The target is an antitoxin Xre/MbcA/ParS-like toxin-binding domain-containing protein.

Target sequence: MGITPTIGTVHAETSRMDFREIVRRLNASLGAAMVSALAGAKDPKASYRWQKENGTIPSDASQARILLAHRAWMMVSDVDGEQVARQWFLGANPWLDEISPVEAIHQDRFKAVIDAAEAMSSGGYNG

Starting binder sequence: MSEDREKILERKPGLPRRPFYRMVLERVLDYYADAGNEPTREEFLAFMGGVPFPDPDQAYRDFIEALREVARQ

Predicted starting complex, target first:
């Protein structure tokens, strides 16, 4: 059955990206120490292990944070490009009480982060 | 101990001061201090790539200096 709310949705991410590839892309965009931190791992090298083919598997909480981060990344970068998305993740955000999205994800503020990403990508909000 | 690290990092102008980035830097510092080795410049910058360094070479030198100060304690 998979996650198929519609065929278009499955194929809009067309081939649901492997979790390890998501980690690799986030590491390339945000740096492995930052990805480890937003996921809640104290070991700053944890995300390097998560990206490896037979590497360790993060906790459920860490997986949820990584998947949420990737969703927010895609929402912003698809509209405004990767450089804007990187700055968005790292800068103080008025929708998040002036903390950054990376910090908000670390704090499990998932709905707030998605609302902020939607505001950025759909409303013409421009810093 | 974390106060000593915080003071060491405060003296390093090339390293960021925002609290979340400081926490990340302290974890990386502790990792290398515990391992007893130093990253190369390329390893450090890839590892910390999300942190916006105005001068990446200064950030690396400052990080290595901080690491050596911590190791002496």
């Amino acid at each position: 059955m998979g996650i198929t709310p519609t065929i278009g949705t499955v194929h809009a991410e067309t081939s649901r990206m492997d979790f390890r590839e998501i980690v690799r892309r986030l590491n390339a965009s945000l740096g492995a120490a930052m990805v480890s931190a937003l996921a809640g791992a104290k070991d700053p090298k944890a995300s390097y292990r998560w990206q490896k083919e037979n590497g360790t598997i993060p906790s459920d909480a860490s997986q949820a944070r990584i998947l949420l981060a990737h969703r927010a990344w895609m929402m912003v970068s698809d509209v405004d490009g990767e450089q804007v998305a990187r700055q968005w993740f790292l800068g103080a955000n008025p929708w998040l009480d002036e903390i950054s999205p990376v910090e908000a994800i670390h704090q499990d503020r998932f709905k707030a982060v998605i609302d902020a990403a939607e505001a950025m990508s759909s409303g013409g909000y421009n810093g | 101990m974390s106060e000593d690290r915080e003071k060491i990092l405060e003296r390093k102008p090339g390293l960021p001061r925002r609290p979340f980035y400081r926490m990340v830097l302290e974890r990386v510092l502790d990792y290398y201090a515990d391992a007893g080795n130093e990253p190369t410049r390329e390893e450090f910058l890839a590892f910390m790539g999300g942190v916006p360094f105005p001068d990446p070479d200064q950030a690396y030198r400052d990080f290595i200096e901080a690491l050596r100060e911590v190791a002496r304690q």

All structures and outcomes below reflect a computed view of the interface, and none is a laboratory measurement.

Trial 1 builds Phe20 to Thr, Tyr31 to Asp and Phe47 to His into the starting design, giving a far weaker predicted binder. Originally, Phe20 in binder helix 2 lies against target Met34, Ala37, Val102, Glu103 and His106, while Tyr31 meets target Pro44 and Lys45. Phe47, in helix 3, covers target Ala32, Ala33, Pro44, Lys45 and Tyr48. The variant cannot be placed reliably, plausibly because smaller, polar side chains suit these largely nonpolar contacts poorly.

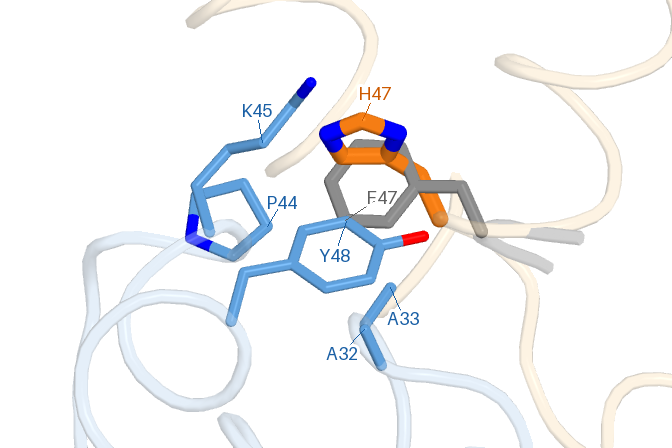
Phe47 to His, overlaid on the earlier pose, with the old side chain gray, the new one orange, and target Ala32, Ala33, Pro44, Lys45 and Tyr48 blue. Throughout, dashed lines are the polar contacts of just the one model drawn; the description keeps to bonds found in a majority of the models.

In trial 2, Tyr31 to Gln with Tyr60 to Trp counts as a predicted gain in binding. Gln31 keeps the tyrosine's packing against target Pro44 and Lys45, and neither residue at position 60, in binder helix 4, makes lasting contact with the target. The contacts therefore leave the gain unexplained. This variant becomes the current lead, and both mutations are carried forward.

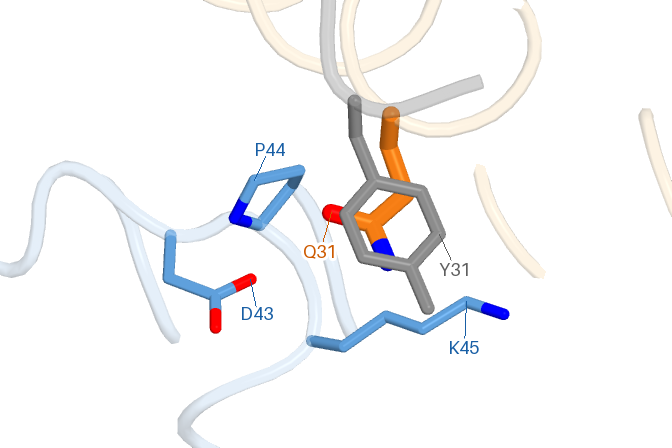
Tyr31 to Gln beside target Asp43, Pro44 and Lys45.

When trial 3 introduces Phe20 to Ala, Tyr21 to Phe and Ala46 to Leu, the modelled complex is far weaker. Alanine removes the ring lying against target Met34 and Val102, and Phe21 lacks the hydroxyl with which Tyr21 can hydrogen-bond to the target's Leu90 backbone. Leu46 adds bulk where alanine only grazes target Gly31 and Ala32. No dependable pose emerges, and any of these changes could contribute.

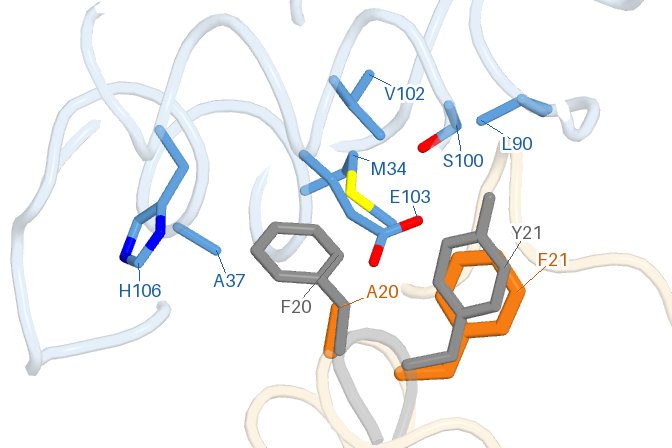
Phe20 to Ala and Tyr21 to Phe, overlaid on the earlier pose, near target Met34, Leu90 and Val102.

With Arg27 to Gln, Gln31 to Val and Val51 to Phe in place, the trial 4 binder is predicted to underperform the current lead. Gln27, in helix 2, still meets target Lys42 and Pro44 but loses arginine's hydrogen bond to the Ala41 backbone. Val31 packs as glutamine does. In the binder loop, Phe51 settles against target Met34, while Phe20 loses that contact and Gly50 loses its backbone bond to target Leu30, suggesting that the new ring displaces its neighbours.

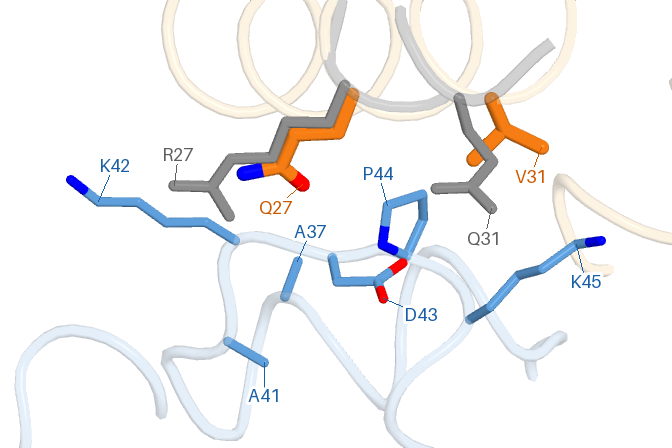
Arg27 to Gln and Gln31 to Val beside target Ala41, Lys42, Pro44 and Lys45.

Trial 5 adds Arg18 to Leu and Val24 to Leu to the current lead, producing a much weaker binder in the prediction. The binder's loop residue Arg18 forms a salt bridge with target Glu103 and a hydrogen bond to the Glu98 backbone, neither of which a leucine side chain can supply. Leu24 reaches target Met34 as well as Ala33, but this extra packing apparently cannot offset the lost polar contacts.

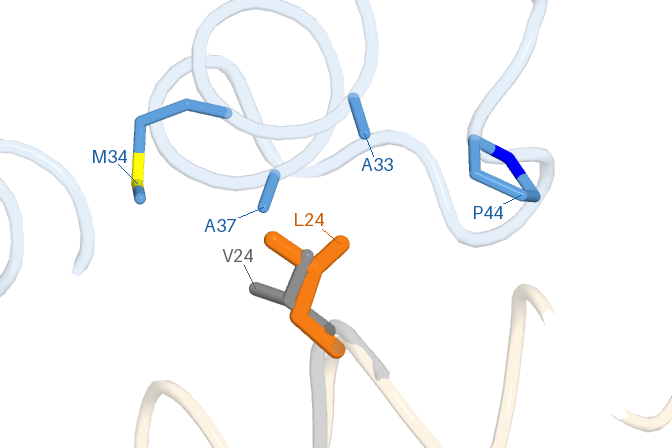
Val24 to Leu among target Ala33, Met34, Ala37 and Pro44.

In trial 6, Phe20 to Glu with Tyr21 to Ile amounts to a large predicted loss. The binder's placement becomes uncertain. Glu20 would bring negative charge into a mostly hydrophobic patch beside target Glu103, a likely penalty. Ile21 cannot reproduce tyrosine's bond to the target's Leu90 backbone, although its share of the loss is unknown.

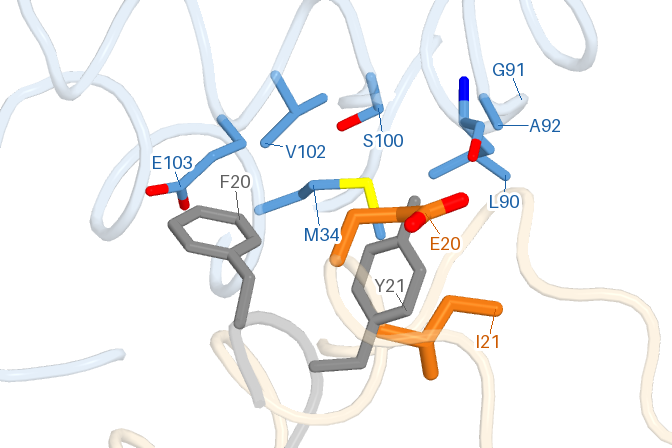
Phe20 to Glu and Tyr21 to Ile with target Met34, Leu90, Val102 and Glu103.

When trial 7 introduces Arg27 to Thr, Gln31 to Tyr and Gly50 to Met, the computed complex is much weaker. The short Thr27 loses the bond to target Ala41 and scarcely reaches Lys42 and Pro44, whereas the restored Tyr31 still packs against target Pro44 and Lys45. Met50 gives up glycine's backbone hydrogen bond with target Leu30, perhaps because this loop needs glycine's flexibility or small size to approach closely.

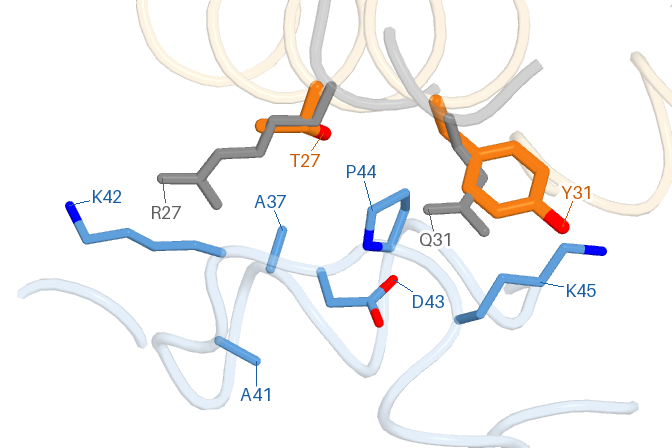
Gln31 to Tyr and Arg27 to Thr near target Ala41, Lys42, Pro44 and Lys45.

Carrying Val24 to Phe, Gln31 to His and Gly50 to Leu, the trial 8 binder falls far below the current lead in predicted binding. It has no reliable pose, so the fate of position 31's packing against target Pro44 and Lys45 is unknown. Crowding is a reasonable explanation, since larger residues replace both Val24, next to target Ala33, and Gly50, next to target Leu30.

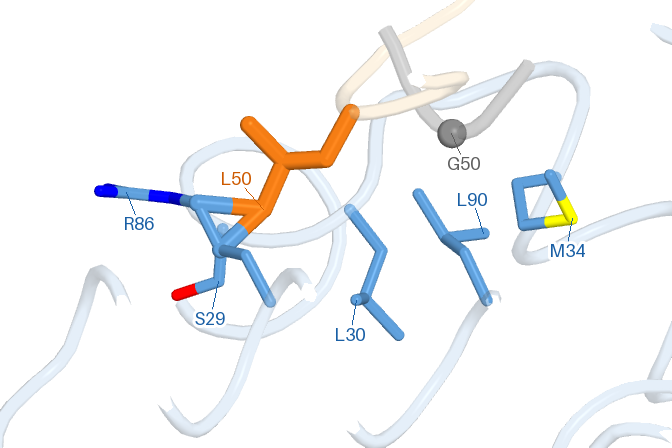
Gly50 to Leu with target Ser29, Leu30, Met34, Arg86 and Leu90.

The trial 9 variant, made with Arg18 to Thr and Arg27 to Glu, is a weaker predicted binder than the current lead. Thr18 loses the links to target Glu98 and Glu103 and only brushes Leu90, while Glu27 retains just the packing against target Pro44. Binder Gln31 gains a hydrogen bond to target Asp43, but Tyr21 loses its bond to target Leu90. The missing arginine contacts probably outweigh that gain.

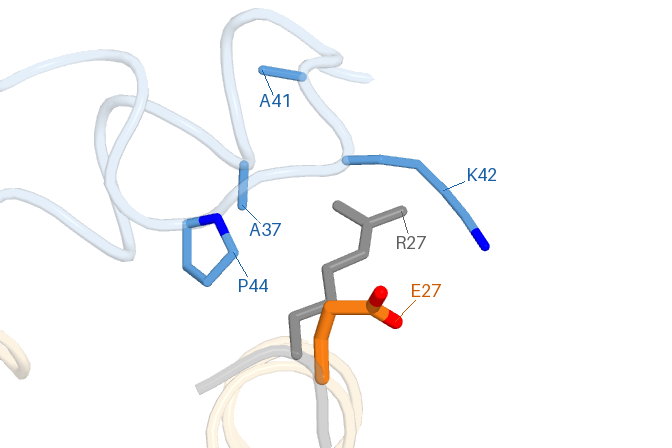
Arg27 to Glu beside target Ala37, Ala41, Lys42 and Pro44.

In trial 10, Arg18 to Asn with Phe47 to Glu rates as a major setback for predicted binding. Asn18 makes only marginal contact with target Glu103, without a salt bridge. Glu47 keeps a backbone hydrogen bond with target Ala33 but loses the one with Ala32, along with all of the ring's packing. A carboxylate seems poorly suited to this surface, though the two effects cannot be separated.

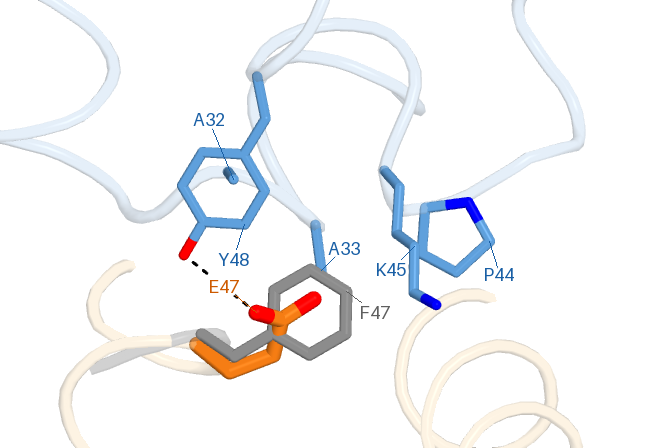
Phe47 to Glu near target Ala32, Ala33, Pro44, Lys45 and Tyr48.

When trial 11 introduces Gln31 to Glu and Ala46 to Asp, the predicted complex is weaker. Glu31 preserves the packing against target Pro44 and Lys45 but places a negative charge close to target Asp43. Asp46, like alanine, hardly touches target Gly31 and Ala32. Because glutamate and glutamine are nearly the same shape, charge repulsion is the simplest reading, although Asp46 may also contribute.

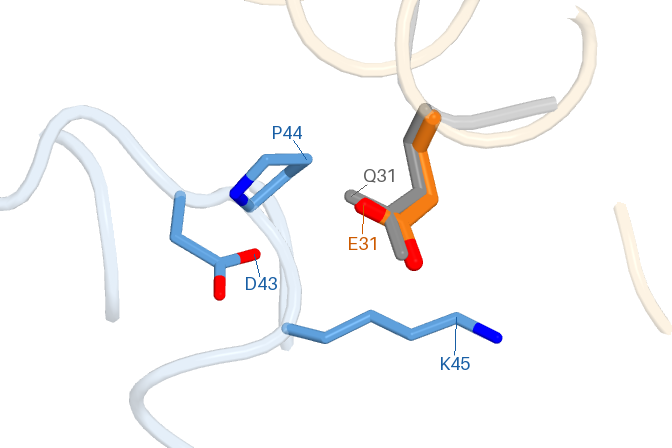
Gln31 to Glu next to target Asp43, Pro44 and Lys45.

With Arg27 to Asp and Phe47 to Val in place, the trial 12 binder is expected to underperform the current lead by a wide margin. Asp27 trades the bond to target Ala41 for a salt bridge with Lys42. Val47 keeps only the backbone bond with target Ala33 and packing against Tyr48, and binder Phe20 loses target Ala37. New polar links, from binder Tyr32 and Glu43 to target Lys45 and from binder Gly49 to target Arg86, apparently fail to compensate.

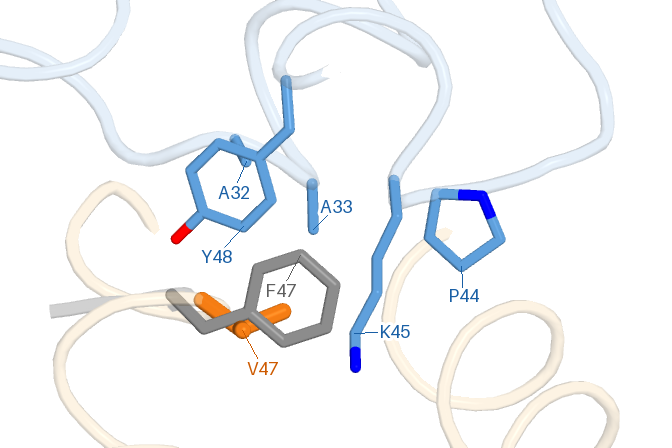
Phe47 to Val beside target Ala32, Ala33, Pro44, Lys45 and Tyr48.

Trial 13 builds Ala46 to Thr and Val51 to Phe into the current lead and yields a weaker modelled binder. Thr46 merely skims target Gly31, while Phe51 now rests against target Leu90. As in trial 4, binder Phe20 loses target Met34 and binder Gly50 loses its bond to target Leu30. This recurrence suggests that a ring at position 51 disrupts more than it adds.

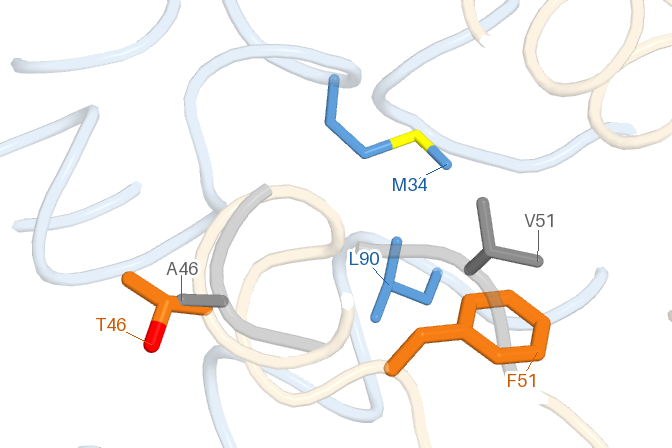
Ala46 to Thr and Val51 to Phe with target Met34 and Leu90.

In trial 14, Arg18 to Asn with Val28 to Phe represents a large loss in computed binding. Asn18 has no persistent target contact, so the interactions with Glu98 and Glu103 disappear. Phe28 meets target Pro44 just as valine does, and binder Gln31 gains a hydrogen bond to target Asp43. Removing the arginine is the more visible cause, but a cost from the bulkier Phe28 is not excluded.

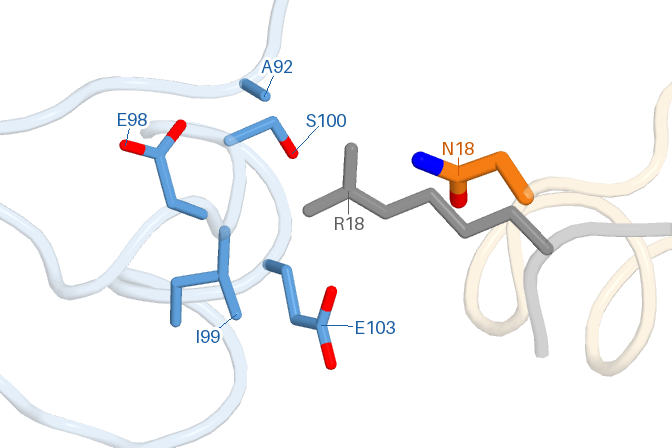
Arg18 to Asn near target Ala92, Glu98 and Glu103.

When trial 15 introduces Arg18 to Leu, Phe20 to Met and Phe47 to Val, the complex is predicted to be far weaker. No trustworthy pose remains. The mutations remove the charge paired with target Glu103, the ring against target Met34 and Val102, and some of the bulk against target Ala33 and Tyr48. All the replacements are hydrophobic, which suggests that hydrophobicity alone is insufficient here.

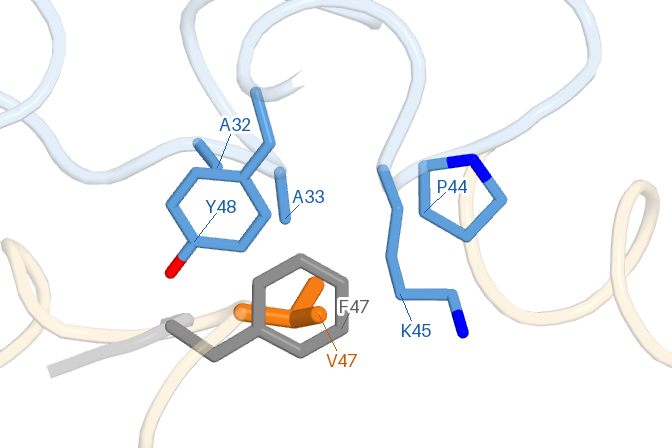
Phe47 to Val with target Ala32, Ala33, Pro44, Lys45 and Tyr48.

Bearing Arg18 to Asn, Phe20 to Lys and Arg27 to Trp, the trial 16 binder trails far behind the current lead in predicted affinity. Its position on the target is unresolved. The arginines that bond to the target backbone at Glu98 and Ala41 are both gone. Lys20 could in principle pair with target Glu103, but probably fits the nonpolar Met34, Ala37 and Val102 poorly.

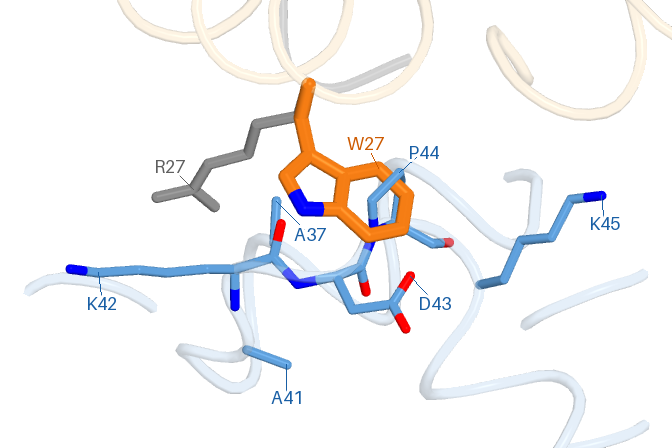
Arg27 to Trp, overlaid on the earlier pose, near target Ala41, Lys42 and Pro44.

The trial 17 variant, built with Arg18 to His, Phe20 to Asn and Phe47 to Tyr, is a far weaker predicted binder. It too lacks a credible pose. Histidine, shorter and mostly uncharged, is unlikely to sustain the salt bridge to target Glu103, and Asn20 offers little nonpolar surface. Tyr47 retains a ring that could meet target Tyr48, but its effect cannot be read separately.

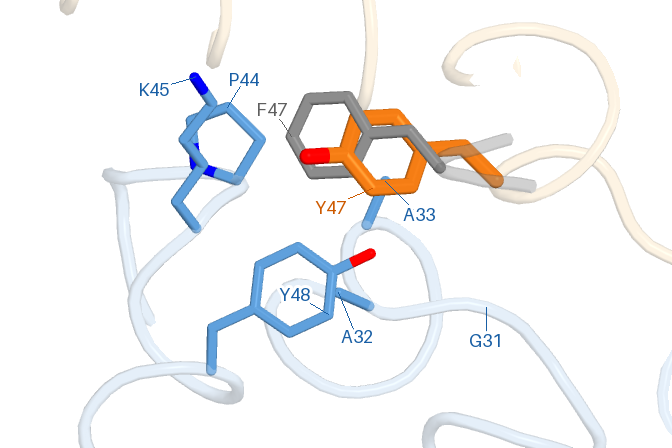
Phe47 to Tyr with target Ala32, Ala33, Lys45 and Tyr48.

In trial 18, Phe20 to Tyr with Tyr21 to Trp counts as a heavy predicted loss. The binder adopts a different pose. Tyr20 leaves phenylalanine's patch, hydrogen-bonds to the target's Leu30 backbone and lies against Leu30, Arg86 and Leu90. Trp21 retains neither of tyrosine's contacts with target Met34 and Leu90. The original arrangement seems unable to accommodate the added hydroxyl, the larger ring, or both.

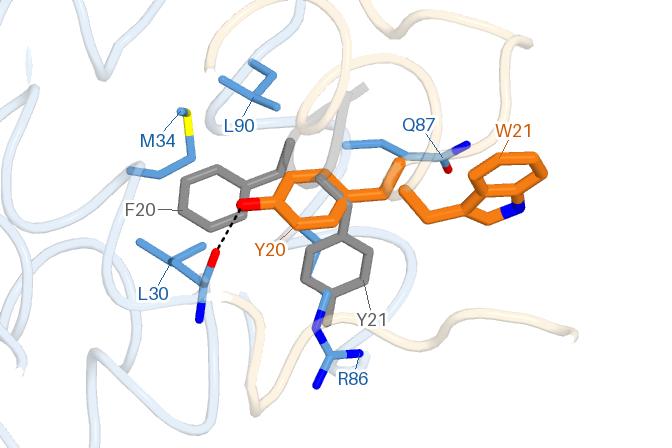
Phe20 to Tyr and Tyr21 to Trp, with the old binder overlaid on the new pose, near target Leu30, Met34, Arg86 and Leu90.

When trial 19 introduces Arg17 to Val, Tyr21 to Val and Phe47 to Leu, the modelled complex is tighter. Binder loop position 17 has no stable target contact before or after. Val21 still packs against target Met34, though the bond to Leu90 is lost. Leu47 keeps the backbone bonds with target Ala32 and Ala33 and the packing against Ala33, Lys45 and Tyr48. Binder Tyr32 now packs against and hydrogen-bonds to target Lys45, and binder Ala46 gains a backbone bond with target Ala32. Smaller hydrophobic residues may let the helices seat more closely, but no single mutation can be credited. All three are kept.

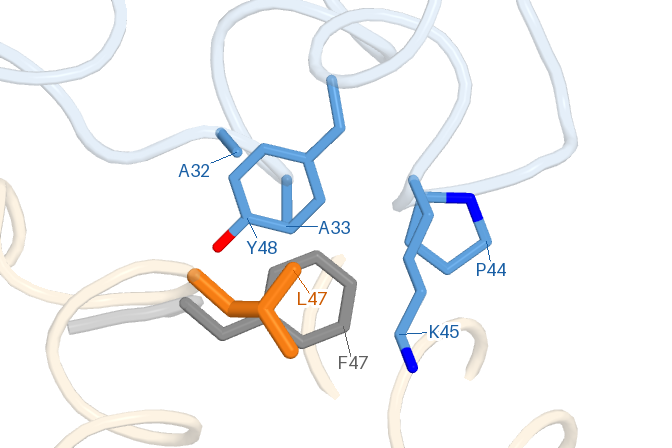
Phe47 to Leu beside target Ala32, Ala33, Pro44, Lys45 and Tyr48.

The trial 19 variant is the best design overall and is predicted to bind far better than the start, with a confidently modelled interface. It carries Arg17 to Val, Tyr21 to Val, Tyr31 to Gln, Phe47 to Leu and Tyr60 to Trp.

Final binder sequence: MSEDREKILERKPGLPVRPFVRMVLERVLDQYADAGNEPTREEFLALMGGVPFPDPDQAWRDFIEALREVARQ

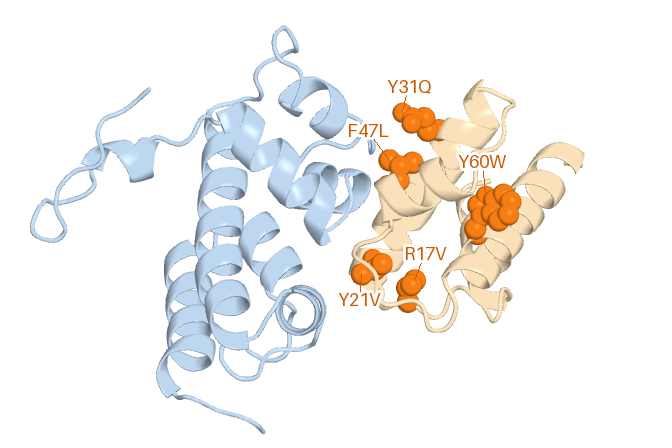
The whole final complex, with the target pale blue, the binder pale orange and side chains that differ from the start as orange spheres.

For this target, the predictions favor a closely fitted hydrophobic centre bordered by hydrogen bonds, though each preference is inferred from combined mutations. Binder Phe20 covers the target patch around Met34, Ala37 and Val102, and every variant replacing it fares far worse. Compact valines suit binder positions 21, 24, 28 and 51, facing target Met34, Ala33, Pro44 and Leu90, respectively. Position 47 favors leucine or phenylalanine, large enough to span target Ala33, Lys45 and Tyr48.

Around this centre, the predictions favor binder Arg27 for reaching the target's Ala41 backbone, neutral Gln31 beside target Asp43, and Tyr32 against target Lys45. Binder Ala46, Leu47 and Gly50 supply backbone bonds to target Ala32, Ala33 and Leu30. Arg18 is also favored, although in the final model it rests against target Ala92, so its earlier salt bridge may not explain its value. The changes to avoid are polar or charged residues at binder positions 20 and 47, negative charge at 31, loss of Arg18 or Arg27, and added bulk at 21, 24, 28, 50 or 51.